# Mutating a nanobody against an aphid chromo shadow domain protein

The target is a chromo shadow domain-containing protein from Macrosiphum euphorbiae.

Target sequence: MANIATPTTKSFYVFNGFEAGLKPRDIINLKNYNGQNYFLIKWWKTEDPTFVKTEVANARCPLLVCEFYQKHTVFKGATILSKGKRNLT

Starting nanobody, numbered sequentially along its chain: QVQLVQSGGGLVQAGGSLRLSCAASVRLFRIFTIGWYRQAPGKQRELVADIFGGDEINYADSGKGRFTISRDNAKNTVYLQMNRLKPEDTAVYYCHADLVSSDEPDAWGQGTQVTVSS

Computed backbone of the complex, before any changes:
Amino acid sequence: MANIATPTTKSFYVFNGFEAGLKPRDIINLKNYNGQNYFLIKWWKTEDPTFVKTEVANARCPLLVCEFYQKHTVFKGATILSKGKRNLT
Amino acid sequence: QVQLVQSGGGLVQAGGSLRLSCAASVRLFRIFTIGWYRQAPGKQRELVADIFGGDEINYADSGKGRFTISRDNAKNTVYLQMNRLKPEDTAVYYCHADLVSSDEPDAWGQGTQVTVSS
């Protein structure tokens, strides 16, 4: 019974998937830390998503970035792309 | 459900050192940032240092050069090494974790008093 109540506890662990040669699967969140925006990217062949600077994702997986904005912001009336604009929903 | 268990702290003379510890009760990939805030009497709680993701670290100016934040991934624990302590460092120090989901509330430790006597 315990295995369904307690997923394996893991060390605090962050991969930059592009540096590890992983293929991005999906972008699932956007967060800000200390003035820098990060996408949370889900990778093929791993369970754990990792944060990637938006500039890096824009360059390395632009189609996924476009899909994220179309799916989560444009059709809901909010803009995530900020050149001084707020991306609130 | 996220619990942050703090240890360390206490009374020390100016110029001395203390090490604070904060152990997280959950898998760390659920945590966006983890670190330390402090609050002196009559003042607002202020950031001291935090760690985002892998090795990205931010230090507030008040402790820069004197404080070092580090983590032990195997123990899900973050440490704040405080050197050359000054009386103005006297405060309650709180461990804080911001979670990956923006819909979940932040987690806070119970607080520990650090008192630096002159």

All structures and binding effects described here come from computed predictions rather than measurements.

## The CDR1 and CDR2 loops

In the first round, how is binding affected by Phe29His/Phe32Asp? Both positions lie in CDR1, and their contacts are unknown because the starting nanobody cannot be placed reliably on the target.

Negatively, the prediction says. The variant cannot be placed either, so contacts offer no explanation. The starting design remains the parent sequence, the best so far and the base for the next round.

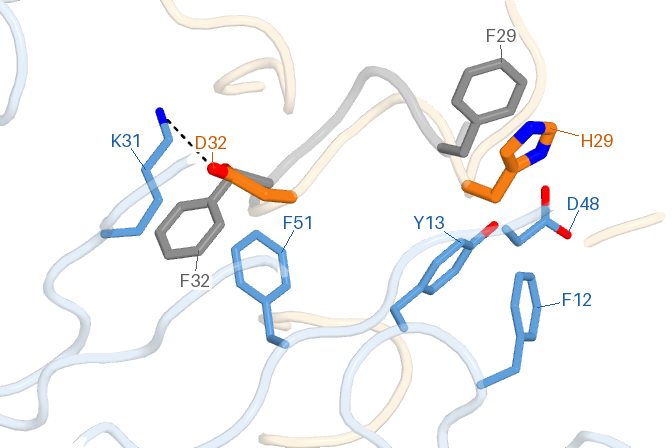
Phe29His/Phe32Asp near target Tyr13, Lys31 and Phe51, with the old binder laid onto the new pose (old side chains gray, new ones orange, target residues blue). Throughout, dashed lines are the polar contacts of just the one model drawn; the text counts only contacts that most of the models share.

Does Arg27Asn, at another CDR1 position with no known partner, make this a weaker binder?

Not weaker, just about equivalent in the prediction. Asn27 forms no lasting contact with the target, which may be why losing the charge matters little. The mutation is not kept.

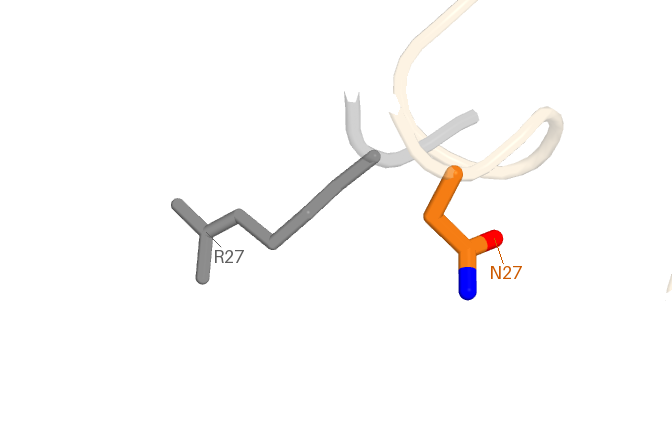
Arg27Asn, with the old binder laid onto the new pose and no target residue near enough to draw.

Does Phe32Ser/Asp50Glu, in CDR1 and CDR2 of the still unplaced nanobody, favour or disfavour binding?

It disfavours predicted binding and is dropped. There is again no trustworthy complex to inspect, although both pairs that make position 32 small and polar have now fared worse.

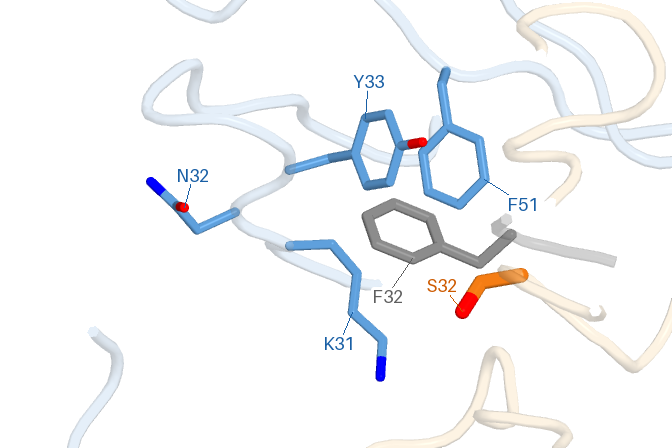
Phe32Ser beside target Lys31, Asn32, Tyr33 and Phe51.

## CDR2, CDR3 and the target's strands

Could you say whether Gly53Ile/Val100Ile is favourable? It adds hydrocarbon to CDR2 and CDR3, at positions whose contacts are so far undefined.

Yes, the modelled gain is large, and this becomes the parent sequence. A credible complex appears, with Ile53 against target Tyr13 and Phe51. Ile100 also meets that Phe51, and forms a backbone hydrogen bond to target Asn29. Burying the aromatic patch from both loops probably anchors the nanobody, though neither mutation can be credited alone.

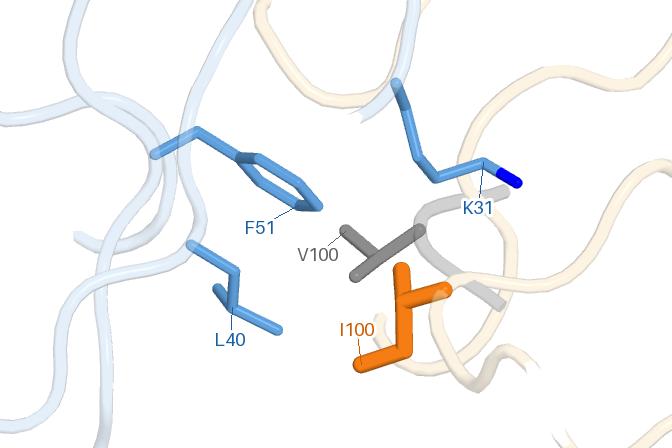
Val100Ile beside target Lys31, Leu40 and Phe51.

What does Phe52Tyr/Gly54Ser do to binding? In CDR2, Phe52 nestles against target Val14, Tyr33 and Tyr38, while Gly54 grazes Val14.

It harms predicted binding greatly, and the nanobody loses its defined position. The added hydroxyl may not fit at 52, or the loop may need glycine's flexibility at 54. The parent sequence stands.

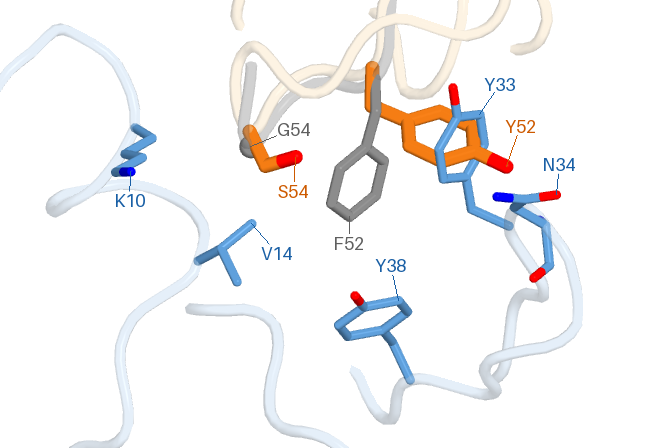
Phe52Tyr/Gly54Ser laid onto the earlier pose, near target Val14, Tyr33, Asn34 and Tyr38.

Might Phe32Leu/Phe52Pro make a weaker binder? Phe32 in CDR1 lies across target Lys31, Asn32, Tyr33 and Phe51, and Phe52 has the partners just described.

Yes, a far weaker one by prediction, and it is discarded. No reliable arrangement remains. Both replacements are nonpolar, so the likely trouble is the loss of broad, flat rings, perhaps compounded by proline constraining CDR2.

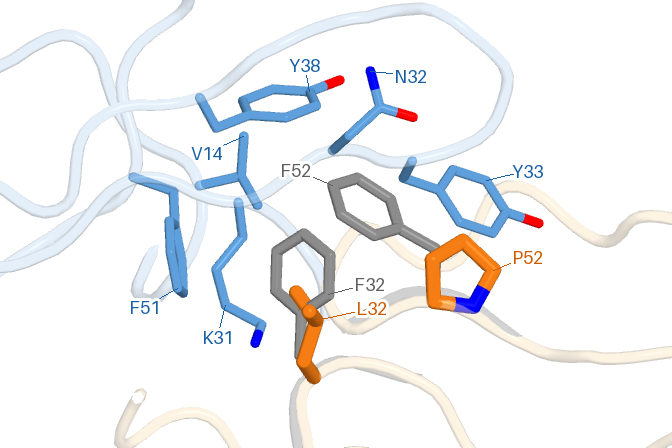
Phe32Leu/Phe52Pro laid onto the earlier pose, near target Val14, Lys31, Tyr33, Tyr38 and Phe51.

Does Leu28Glu/Ser102Pro work for or against binding? Leu28 in CDR1 has no consistent partner, and Ser102 in CDR3 only brushes target Asn29.

It favours predicted binding, and both mutations enter the parent sequence. Pro102 rests against target Asn29, Glu28 lightly touches target Tyr13, and Ile100 now reaches target Leu40 too. Proline may steady CDR3 against the strand, but its share cannot be separated from the glutamate's.

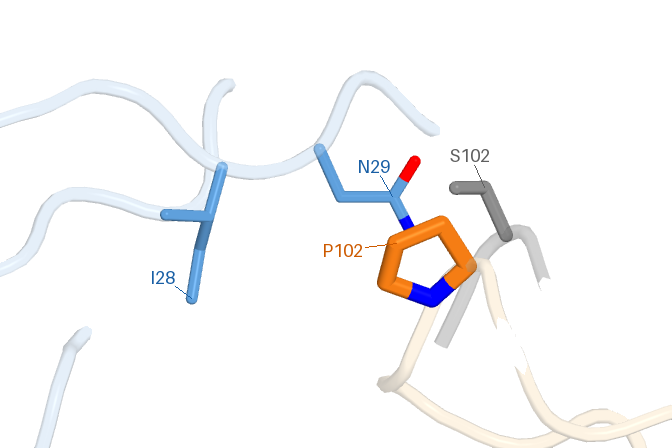
Ser102Pro beside target Ile28 and Asn29.

## Around the target's Lys31 and Tyr33

Is Asp50Thr/Leu99Glu a favourable change? Asp50 in CDR2 lies against target Tyr33 and hydrogen bonds to it, while Leu99 in CDR3 makes a backbone hydrogen bond to target Lys31.

No, it is computed to be very unfavourable and is left behind. The binding geometry becomes uncertain. Threonine lacks the carboxylate that suits a tyrosine hydroxyl, and glutamate, although it could keep a backbone bond, may unsettle CDR3.

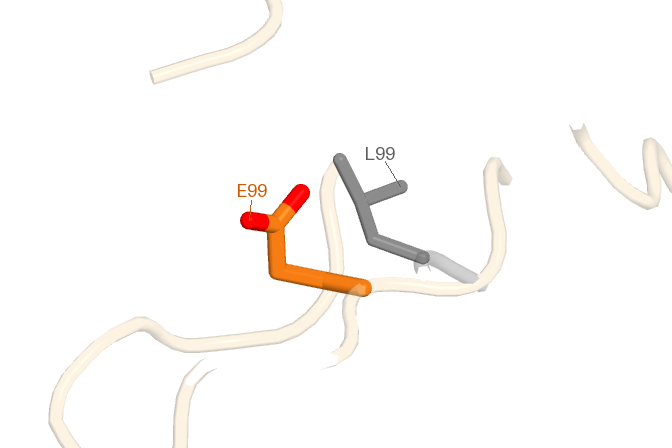
Leu99Glu laid onto the earlier pose, with no target residue near enough to draw.

How does binding respond to Asp98Ser/Pro102Leu in CDR3? Asp98 forms a salt bridge with target Lys31, and Pro102 sits against target Asn29.

Very negatively in the model, so the parent sequence stays. The variant has no dependable placement. Serine cannot pair charges with lysine and leucine lacks proline's rigidity, and either loss could be responsible.

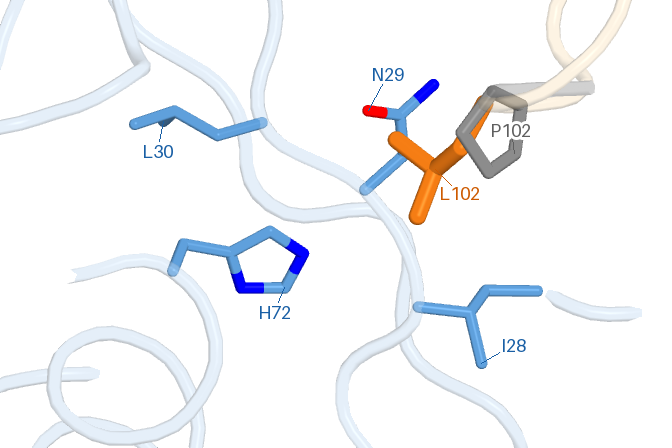
Pro102Leu laid onto the earlier pose, near target Ile28, Asn29, Leu30 and His72.

## CDR2 and its neighbours

Would Ile53Lys alone weaken the binder? Ile53 currently leans on the rings of target Tyr13 and Phe51.

Yes, predicted binding is much weaker, and isoleucine stays. The complex can no longer be modelled with confidence. A flexible, charged side chain probably covers these rings poorly compared with a compact, branched hydrocarbon.

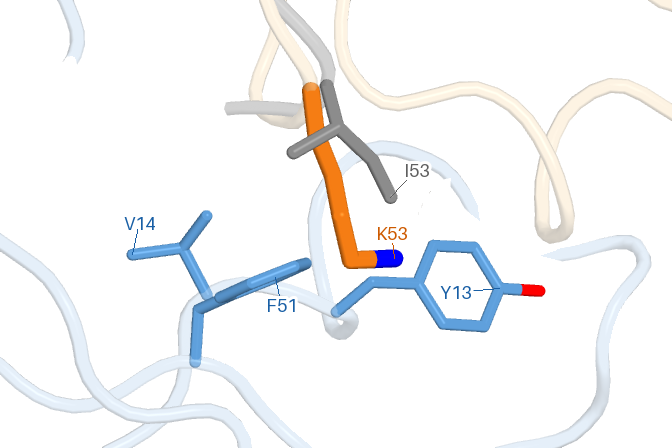
Ile53Lys laid onto the earlier pose, near target Tyr13, Val14 and Phe51.

Does Gly54Gln/Pro102Ala help or hinder binding? Gly54 skims target Ser11 and Val14, and Pro102 contacts target Asn29.

It strongly hinders predicted binding and is not adopted. Gln54 only grazes target Ser11 and Phe12, Ala102 only grazes target Ile28 and Asn29, and Ile100 loses target Leu40. That loss fits the idea that proline positions CDR3, though replacing the glycine may also cost something.

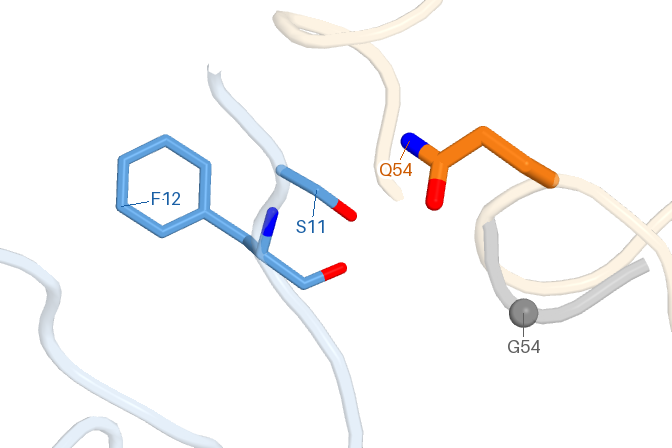
Gly54Gln near target Ser11 and Phe12, with the old binder laid onto the new pose.

Can you tell me whether Phe52Ile by itself is favourable? It replaces the ring that meets target Val14, Tyr33 and Tyr38.

No, the prediction is sharply unfavourable, and phenylalanine is retained. The variant finds no convincing fit. Since isoleucine is also hydrophobic, the site seems to need phenylalanine's particular size and flat shape.

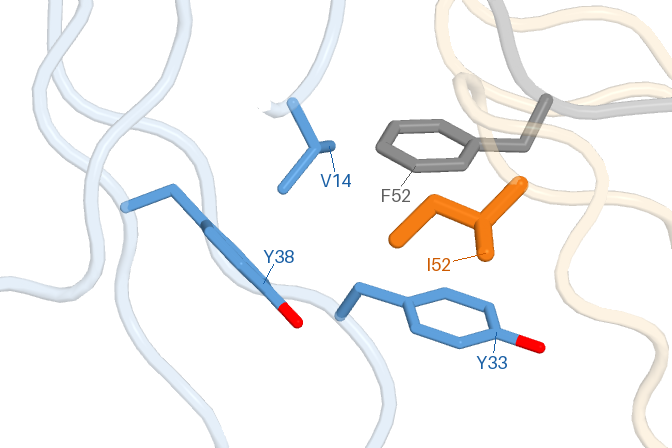
Phe52Ile beside target Val14, Tyr33 and Tyr38.

## The target's Tyr13 and the interface rim

How is binding affected by Phe29Leu/Ser101Ala? Phe29 in CDR1 lies against target Tyr13, and Ser101 in CDR3 just reaches target Asn29.

The predicted effect is strongly negative, and the pair is set aside. The nanobody shifts on the target, leaving Leu29 without a stable partner, while Ala101 still brushes target Asn29. Leucine may keep bulk without the benefit of ring contact, but the alanine could also contribute.

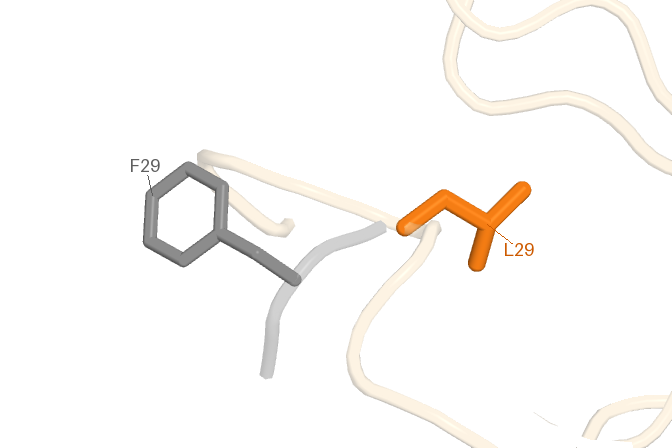
Phe29Leu, with the old binder laid onto the new pose and no target residue near enough to draw.

Is the binder weaker with Phe52Val/Ile53Gln? Together these CDR2 residues cover target Tyr13, Val14, Tyr33, Tyr38 and Phe51.

Yes, it is expected to be far weaker, and neither mutation is kept. No secure placement emerges. This agrees with the single mutations at these positions, since valine lacks the ring and glutamine brings polarity to an aromatic patch.

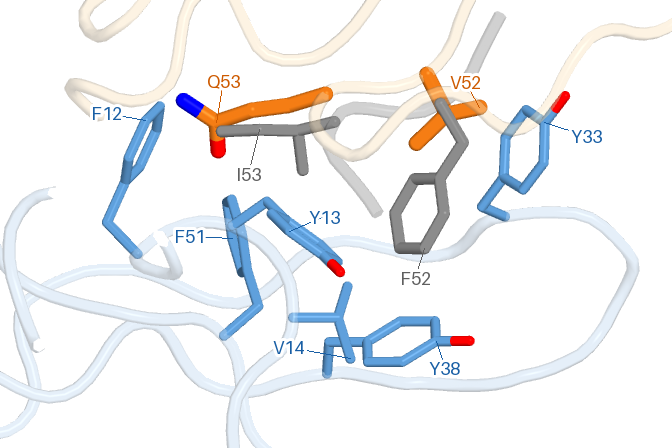
Phe52Val/Ile53Gln near target Tyr13, Val14, Tyr33, Tyr38 and Phe51.

Does Glu56Val/Ser101Gln favour or disfavour binding? Glu56 in CDR2 rests on target Tyr33, and Ser101 has its slight contact with target Asn29.

It heavily disfavours modelled binding, leaving the parent sequence unchanged. Val56 holds no contact, and Gln101 touches target Asn29 as lightly as serine did. Valine may be too short to reach the tyrosine, though Ser101 could matter in ways the contacts do not show.

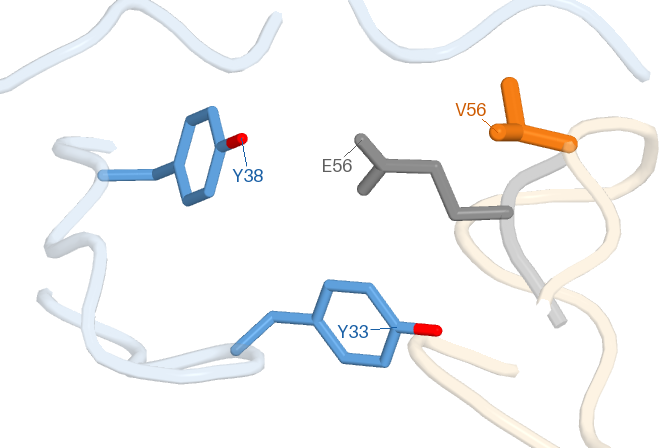
Glu56Val near target Tyr33 and Tyr38.

Could you say whether Phe29Gly is favourable? It removes the CDR1 ring that lies against target Tyr13.

Yes, predicted binding improves, and the mutation is carried forward. Gly29 makes only faint contact with target Tyr13, but neighbouring Glu28 now lies against that tyrosine and hydrogen bonds to it. Glycine probably supplies room or backbone freedom that neither phenylalanine nor leucine offers, letting the glutamate move in.

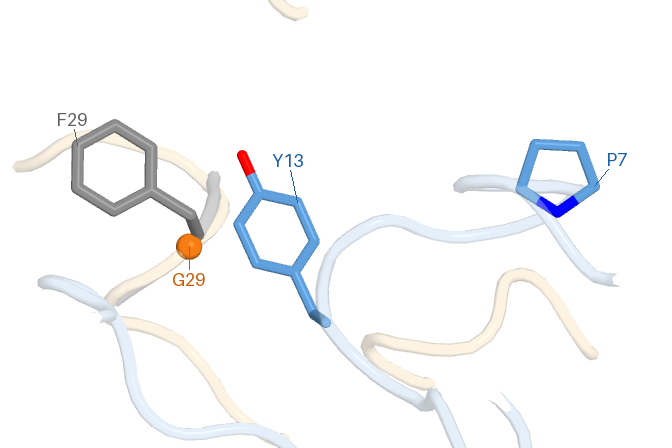
Phe29Gly near target Pro7 and Tyr13.

## What this target wants from a binder

The best design carries Leu28Glu/Phe29Gly/Gly53Ile/Val100Ile/Ser102Pro. It is predicted to bind far better than the start, through a confidently modelled interface.

Final sequence: QVQLVQSGGGLVQAGGSLRLSCAASVREGRIFTIGWYRQAPGKQRELVADIFIGDEINYADSGKGRFTISRDNAKNTVYLQMNRLKPEDTAVYYCHADLISPDEPDAWGQGTQVTVSS

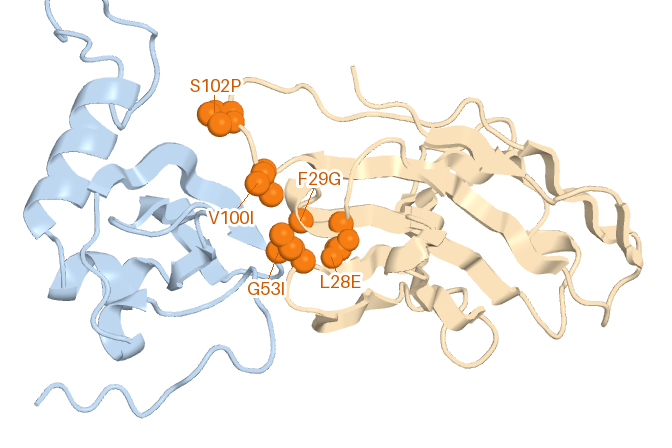
The final complex, with the target pale blue, the binder pale orange and side chains that differ from the start as orange spheres.

The predictions favour hydrophobic cover for the target's aromatic residues. The binder's Phe52 meets target Val14, Tyr33 and Tyr38, and its Phe32 spans target Lys31 to Tyr33 and Phe51. Branched isoleucines suit position 53, against target Tyr13 and Phe51, and position 100, against target Leu40 and Phe51. Single mutations directly support Phe52 and Ile53.

Around this core, the models favour well-placed acidic side chains. The binder's Asp98 pairs with target Lys31, its Asp50 hydrogen bonds to target Tyr33, with its Thr33 and Glu56 alongside, and its Glu28 hydrogen bonds to target Tyr13. Loop shape appears to matter too: glycine at 29, proline at 102, and backbone hydrogen bonds from binder Leu99 and Ile100 to target Lys31 and Asn29.

The predictions argue against losing the ring at 52 or putting a charged or polar residue at 53. Replacing Phe32, Asp50, Gly54, Glu56, Asp98, Leu99, Ser101 or Pro102 in the binder also looks risky, though that evidence comes only from paired mutations.